Scientist: What is the target, and where does the binder sit?

Colleague: It is bacterial peptide deformylase, which removes the formyl group from newly made proteins. The site combines a pocket, walled by loops and a helix, with the mixed nonpolar and charged surface around it. Every structure and binding effect we discuss is predicted by computation, not measured.

Scientist: The target sequence is MSKETVQIGNPIIRTKSRRESSVPSAQTRKTVSRLIDSMRENDLVGMAAPQIGSNVRIFVTEIRKTKVRNPALQDSLRVFINPKIIVSSKREVLGWEGCGSVAFSGLFGKVRRPYSVTVQAQDIEGAVFELKASGLLARIIQHEVDHLNGVLFTDRADPKTYMSTNEYRAARQRATA

The starting minibinder, 63 residues long, is MVTDKEFKKMVYDFARKNGLPPTDLEEQAEVVLEYLEKNPEKRKEEEVKEKVKGLRDSLFQEY

Modelled complex:
Amino acid sequence: MSKETVQIGNPIIRTKSRRESSVPSAQTRKTVSRLIDSMRENDLVGMAAPQIGSNVRIFVTEIRKTKVRNPALQDSLRVFINPKIIVSSKREVLGWEGCGSVAFSGLFGKVRRPYSVTVQAQDIEGAVFELKASGLLARIIQHEVDHLNGVLFTDRADPKTYMSTNEYRAARQRATA
Amino acid sequence: MVTDKEFKKMVYDFARKNGLPPTDLEEQAEVVLEYLEKNPEKRKEEEVKEKVKGLRDSLFQEY
Repeated sequence: MSKETVQIGNPIIRTKSRRESSVPSAQTRKTVSRLIDSMRENDLVGMAAPQIGSNVRIFVTEIRKTKVRNPALQDSLRVFINPKIIVSSKREVLGWEGCGSVAFSGLFGKVRRPYSVTVQAQDIEGAVFELKASGLLARIIQHEVDHLNGVLFTDRADPKTYMSTNEYRAARQRATA
Repeated sequence: MVTDKEFKKMVYDFARKNGLPPTDLEEQAEVVLEYLEKNPEKRKEEEVKEKVKGLRDSLFQEY
């Protein structure tokens, strides 16, 4: 399967995504399947539909163990259709973000976001659910909702914190010594 | 069994040993602490050390 991560400069990345009117549907399931495959192939923990060229309000998340990563806490695959953040914590935290659509994950920066959120969305069967998330998962959810609104982490990040992927990986290698 | 105070010290020491600002690990460390509060049987030293080590991998995720 080809890597189809859409990059900044393509108009779809800045376009507000359209609400899915029919859930479940064959087209929605196809879009979700493409999102999951692309996220896993690109070794990402979140992906929004604009990043695969699809102008719909869908994203997926998955915090998984790989051959090279063992995250402190895993989180199973989640599908979010027509998501809306309905509660955000007053407490904000600064954290590192990188994005597959920003120079093929070539840039990281620090972004201040609410520590926790409650998101309301539909699952693949069209049922509405609410999820309260904190920490990394909350950060991923907010990052992906931003994509659906044509917002990139670079719109929110402190540019003085920008770090190239080479330097970011060097910091990780120093941490494994 | 690792206490909350011991966990926080382990996170701080891990950050310093690995050349990371301790503040970079705080967001996800708090989530891990909440997890340990709900799962006290997971507070064995070896298991907690693996969680602390995993904070680095949680930090360097891409999305």

How do they meet?

Colleague: The binder's second helix lies against target Tyr115 and Arg139, and its third passes target Ala72 and Arg172. Its tail reaches into the pocket, between target Val45 and Gly98. This design is our first reference.

Scientist: What does F60V do, in the third helix?

Colleague: Computed binding stays about level, so the reference stands. Binder Phe60 rests against target Tyr168 and Arg172, which the smaller valine only grazes. The ring's packing therefore seems dispensable in this setting.

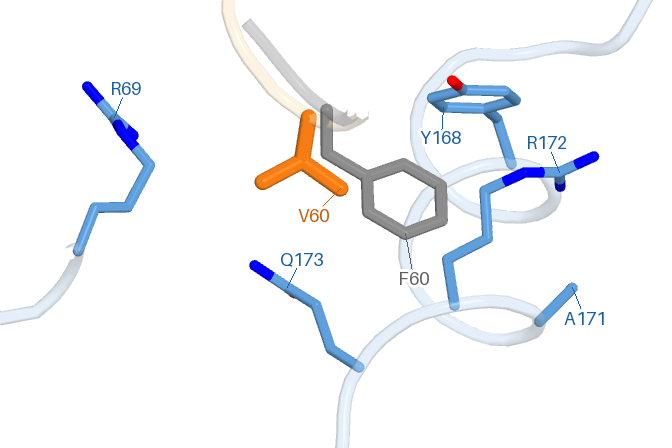
F60V near target Tyr168 and Arg172, with the old side chain in gray, the new one in orange and target residues in blue. Here and below, any dashes link polar atoms that lie close in one sampled model; the discussion ignores those that don't recur across predictions.

Scientist: And E27V/S58K/E62D, across the second helix, third helix and tail?

Colleague: That design is a far poorer predicted binder, with no reliable placement on the target. In the reference, binder Glu27 forms a salt bridge with target Arg139, while binder Ser58 and Glu62 hydrogen-bond to target Ala72 and Ser105. Disturbing any of these could be responsible.

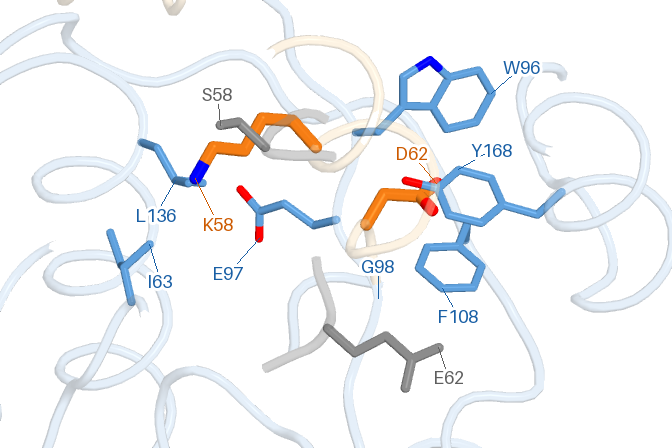
E62D and S58K, overlaid on the reference pose, with target residues including Trp96, Phe108 and Leu136.

Scientist: What about L20Q/E50I/K51R, in a loop and the third helix?

Colleague: The modelled interaction gets weaker. Binder positions 20 and 50 make little contact before or after, but Arg51 loses the lysine's hydrogen bond to the backbone of target Ala72 and its packing against target Leu73. Binder Gln28 and Tyr63 also lose some packing. Arginine's broader tip may fit less well, though its effect isn't isolated.

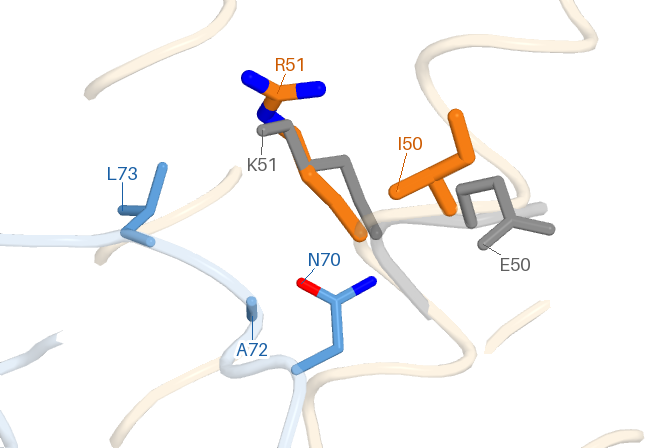
K51R and E50I beside target Asn70, Ala72 and Leu73.

Scientist: How does R56L/L59F/F60Y fare, all in the third helix?

Colleague: Computed binding goes down. Binder Leu56 gains packing against target Ala175 and Thr176, Phe59 still meets target Trp96, and Tyr60 adds backbone hydrogen bonds with target Tyr168 and Arg172. However, binder Gln28 and Tyr63 lose their packing against target Leu136 and Gly46, so the local gains may cost fit elsewhere.

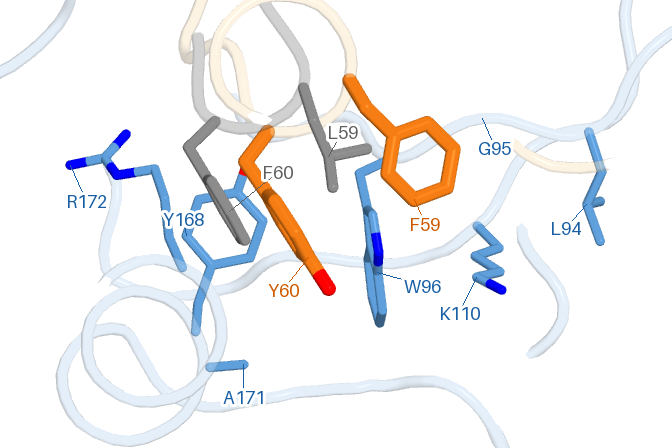
F60Y and L59F near target Trp96, Tyr168 and Arg172.

Scientist: What happens with V31A/Q61M/Y63I, in the second helix and tail?

Colleague: This is a better predicted binder, and it becomes the reference. Where binder Gln61 packs only against target Val45, methionine also reaches target Arg69, Pro71 and Leu136, plausibly because a flexible, nonpolar chain suits that surface. Binder Ile63 gives up several of the tyrosine's contacts but stays against target Val45, Glu97, Ile140 and His143.

Binder Ala31 trades the valine's packing for a backbone hydrogen bond with target Tyr115. Nearby, binder Glu34 gains packing on that ring and a hydrogen bond to target Ser134, while binder Glu26 pairs with target Arg91. No single substitution can take the credit.

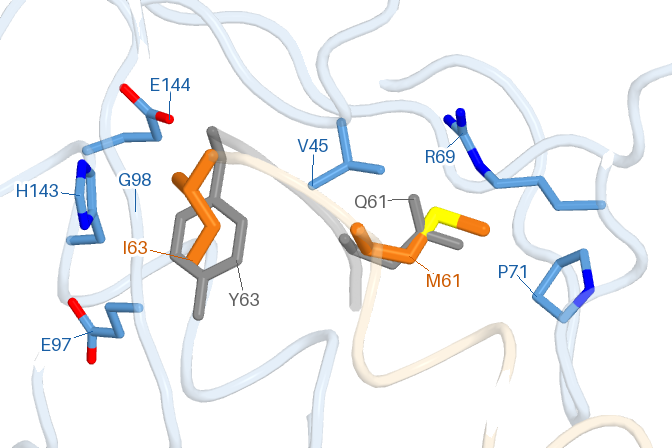
Y63I and Q61M among target Val45, Arg69, Pro71 and His143.

Scientist: With those carried forward, what does E34N do in the second helix?

Colleague: Computed binding drops sharply. Binder Asn34 keeps a hydrogen bond to target Tyr115 but loses the packing there and the bond to target Ser134. The shorter, neutral side chain probably cannot span both partners.

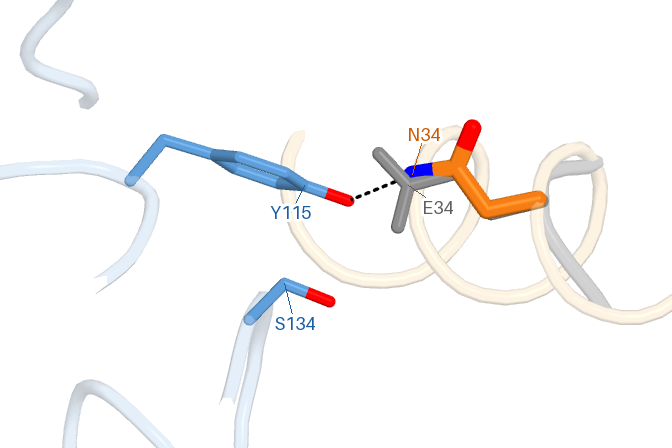
E34N beside target Tyr115 and Ser134.

Scientist: And E34K, at the same position?

Colleague: It too is a much poorer predicted binder. Lysine only brushes target Tyr115, and binder Glu26 loses its salt bridge with target Arg91. Lysine has length but cannot accept hydrogen bonds, so the two results suggest that glutamate's reach and its carboxylate both matter.

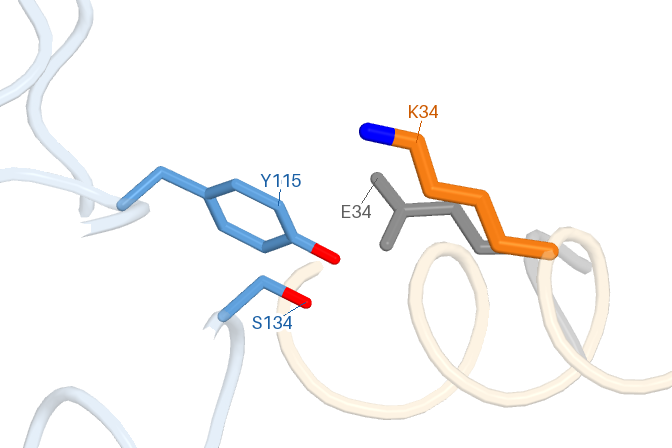
E34K with target Tyr115 and Ser134.

Scientist: What about Q28W, earlier in that helix?

Colleague: The modelled interaction gets much weaker. Binder Gln28 lightly touches target Ala72, Leu73 and Leu136, whereas tryptophan finds no lasting contact. Binder Glu34 also loses its packing against target Tyr115, and the third helix's contacts shift. The bulky ring may unsettle how the helices sit.

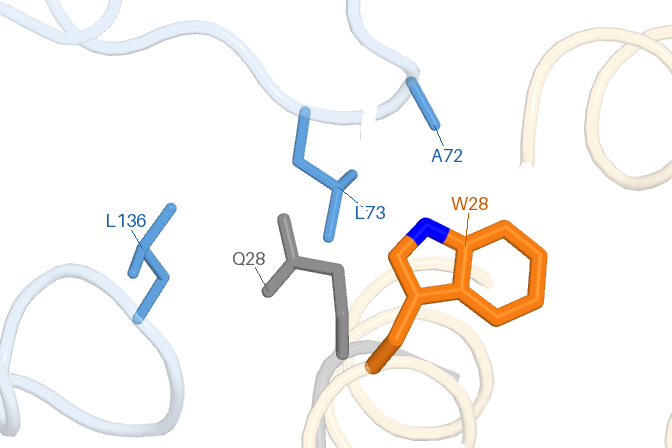
Q28W near target Ala72, Leu73 and Leu136.

Scientist: How does E27I/E62I/I63N do, in the second helix and tail?

Colleague: It is a poorer predicted binder. Binder Ile27 still lies against target Val93 and Gly135 but cannot form the salt bridge with target Arg139. The tail loses its backbone hydrogen bonds to target Val45 and Gly98 and makes only glancing contact. Polar asparagine may suit the pocket less than isoleucine, though the other substitutions could matter as much.

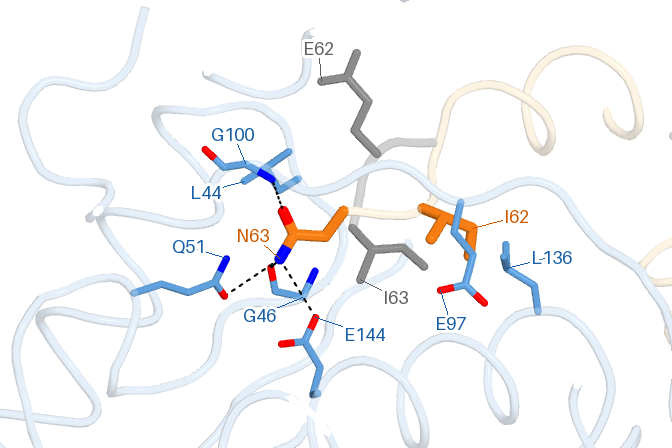
I63N and E62I near target Leu44, Gly46, Glu97 and Glu144.

Scientist: What does N18V do, in the first helix?

Colleague: Computed binding goes down a long way. Valine packs against target Ala175, which the asparagine only skims, but binder Leu20, Asp24 and Glu30 lose interactions with target Arg172, Trp96 and Arg91, respectively. A branched side chain near the helix end may distort the following loop and shift the second helix.

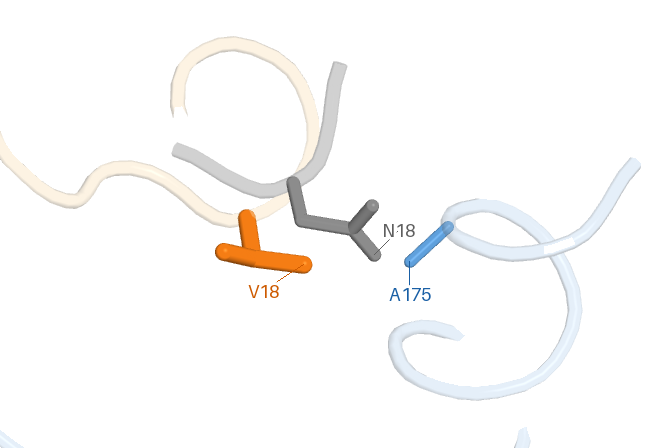
N18V beside target Ala175, with the old binder overlaid on the new pose.

Scientist: And L20S/K51Q/G54V, in that loop and the third helix?

Colleague: The result is a far poorer predicted binder whose position is uncertain. In the reference, binder Leu20 leans on target Arg172, while binder Lys51 and Gly54 hydrogen-bond to the backbone of target Ala72. Glycine lets backbones approach closely, so valine may be obstructive, but it is not changed alone.

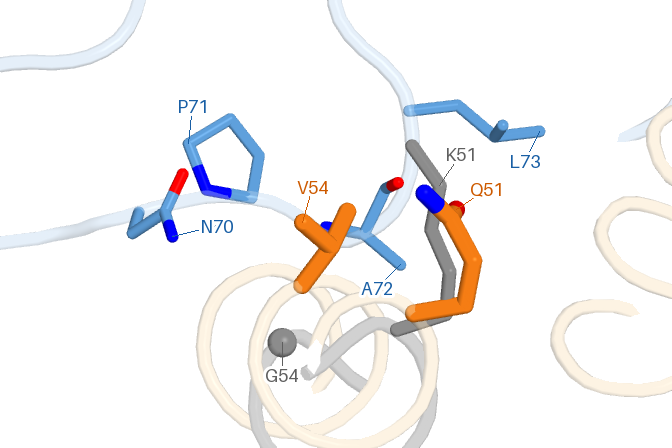
G54V and K51Q, overlaid on the reference pose, beside target Asn70, Pro71, Ala72 and Leu73.

Scientist: What about K17A, in the first helix?

Colleague: The modelled interaction is essentially unchanged, and the substitution is not kept. Binder Lys17 only grazes target Ala175 and Thr176, and alanine still grazes the former, so there seems little to lose.

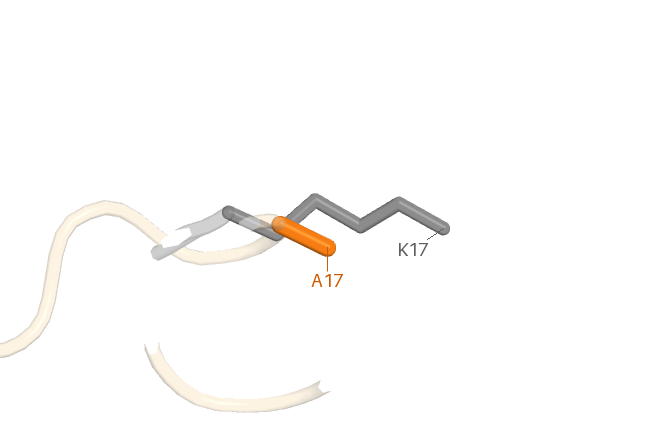
K17A, with no target residue near enough to be drawn.

Scientist: How does G19S/E27K/R56N fare, spanning the loop and the second and third helices?

Colleague: Computed binding falls steeply, and no dependable pose emerges. Binder Gly19 and Arg56 hardly touch the target in the reference, but Glu27 pairs with target Arg139. Lysine would put like charges together there, a plausible cause, although losing the loop's glycine could also strain the fold.

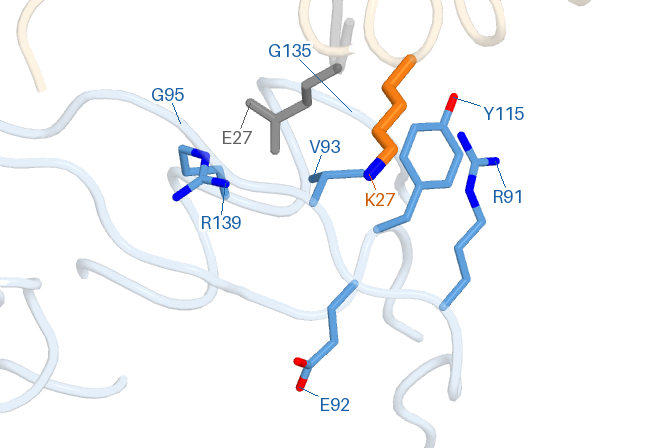
E27K near target Val93, Tyr115 and Arg139.

Scientist: And G19D/E34N/D57E, in those same segments?

Colleague: The modelled interaction gets far weaker. Binder Asp19 has no stable partner, and Asn34 scarcely reaches target Tyr115. Binder Glu57 still packs against target Asn70 but loses the aspartate's hydrogen bond there and its packing against target Arg69. E34N is very costly alone, so it may explain much of this.

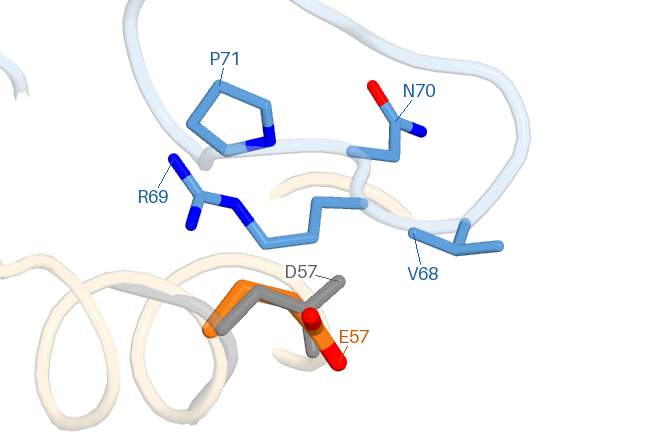
D57E beside target Val68, Arg69, Asn70 and Pro71.

Scientist: What does E50F do, in the third helix?

Colleague: It makes a poorer predicted binder. The ring settles against target Asn70, which glutamate hardly meets, but binder Leu20, Leu59 and Phe60 lose interactions with target Arg172, Tyr168 and Arg169. Binder Arg56 also comes close to the like charge of target Arg172. These changes may outweigh the new contact.

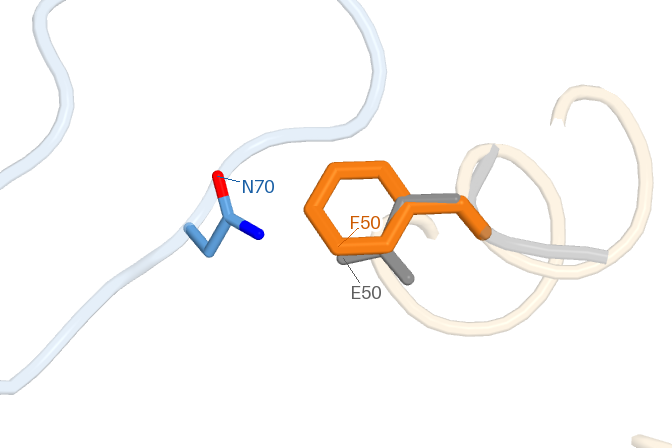
E50F beside target Asn70.

Scientist: What about E62P, in the tail?

Colleague: Computed binding goes up, making this the new reference. Binder Pro62 gives up the glutamate's salt bridge with target Arg169 and hydrogen bond to target Ser105. It keeps the backbone bond with target Val45 and nestles against target Leu44, Gly98 and Ser105 as well as Phe108. Proline restricts the backbone, so it may hold the tail in a fitting shape while adding nonpolar contact.

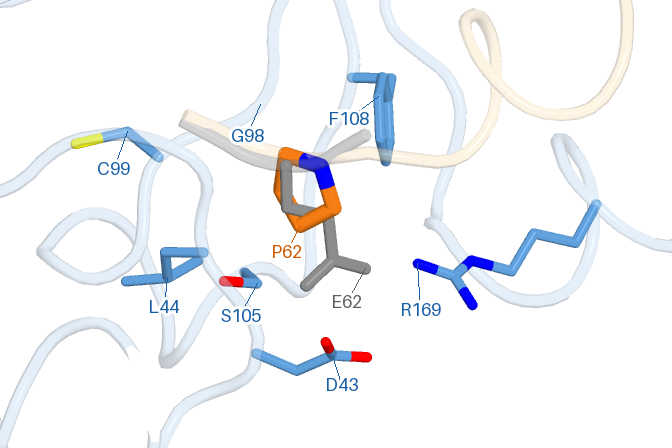
E62P among target Leu44, Gly98, Ser105, Phe108 and Arg169.

Scientist: With that proline kept, how does D24E do in the second helix?

Colleague: The modelled interaction gets weaker. Both aspartate and glutamate hydrogen-bond to target Trp96 and form a salt bridge with target Arg172, so the contacts don't explain the difference.

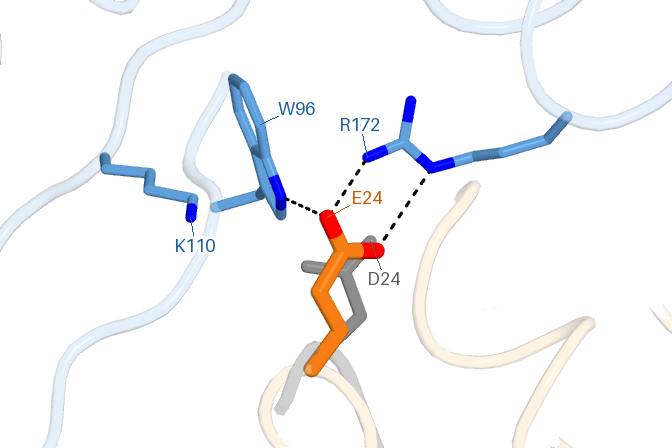
D24E near target Trp96, Lys110 and Arg172.

Scientist: And N18Q, in the first helix?

Colleague: Computed binding goes down. Either amide only skims target Ala175 and Thr176. Elsewhere, binder Leu59 loses its backbone hydrogen bond with target Tyr168, and binder Phe60 shifts from target Arg169 and Arg172 to target Trp96 and Phe108. As with valine here, the effect looks indirect, perhaps through the binder's own shape.

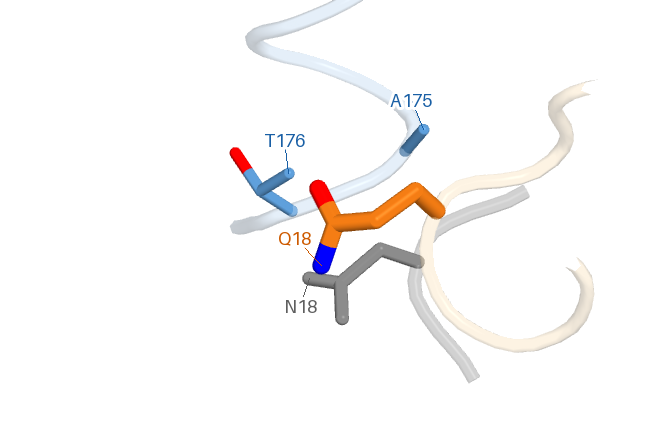
N18Q beside target Ala175 and Thr176.

Scientist: Which design comes out best overall?

Colleague: The one carrying V31A/Q61M/E62P/Y63I. It is a far better predicted binder than the start, with a confidently modelled interface.

Its sequence is MVTDKEFKKMVYDFARKNGLPPTDLEEQAEAVLEYLEKNPEKRKEEEVKEKVKGLRDSLFMPI

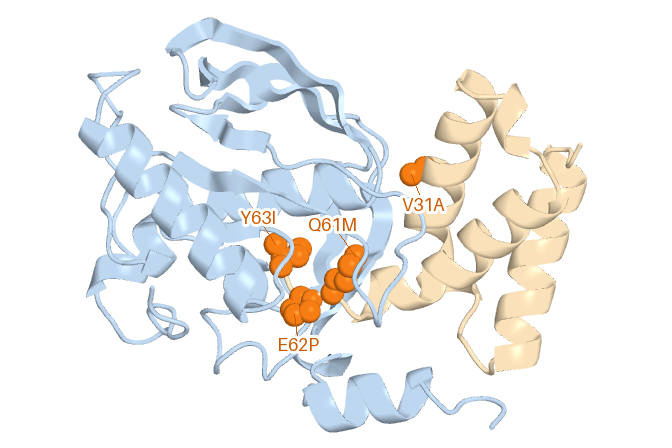
The whole final complex, with the target in pale blue, the binder in pale orange and side chains that differ from the start as orange spheres.

Scientist: So what does this target want from a binder?

Colleague: The predictions favor a nonpolar tail whose backbone hydrogen-bonds to target Val45, Gly98 and Gly100. In the binder, that means flexible Met61, rigid Pro62 and aliphatic Ile63, though only proline's benefit is isolated.

On the second helix, they favor acidic side chains of particular lengths: binder Glu34 for target Tyr115 and Ser134, binder Asp24 for target Trp96 and Arg172, and probably binder Glu27 for target Arg139. Small Ala31 fits alongside them. On the third helix, binder Lys51, Gly54, Asp57 and Ser58 bond to the target's backbone at Asn70 and Ala72 and seem worth keeping, though that evidence comes from combined substitutions.

The predictions disfavor shortening binder Glu34 or reversing its charge, placing large aromatic rings at binder positions 28 or 50, and swapping binder Asn18 for valine or glutamine. They favor keeping the helices and tail seated together over adding a contact at the edge.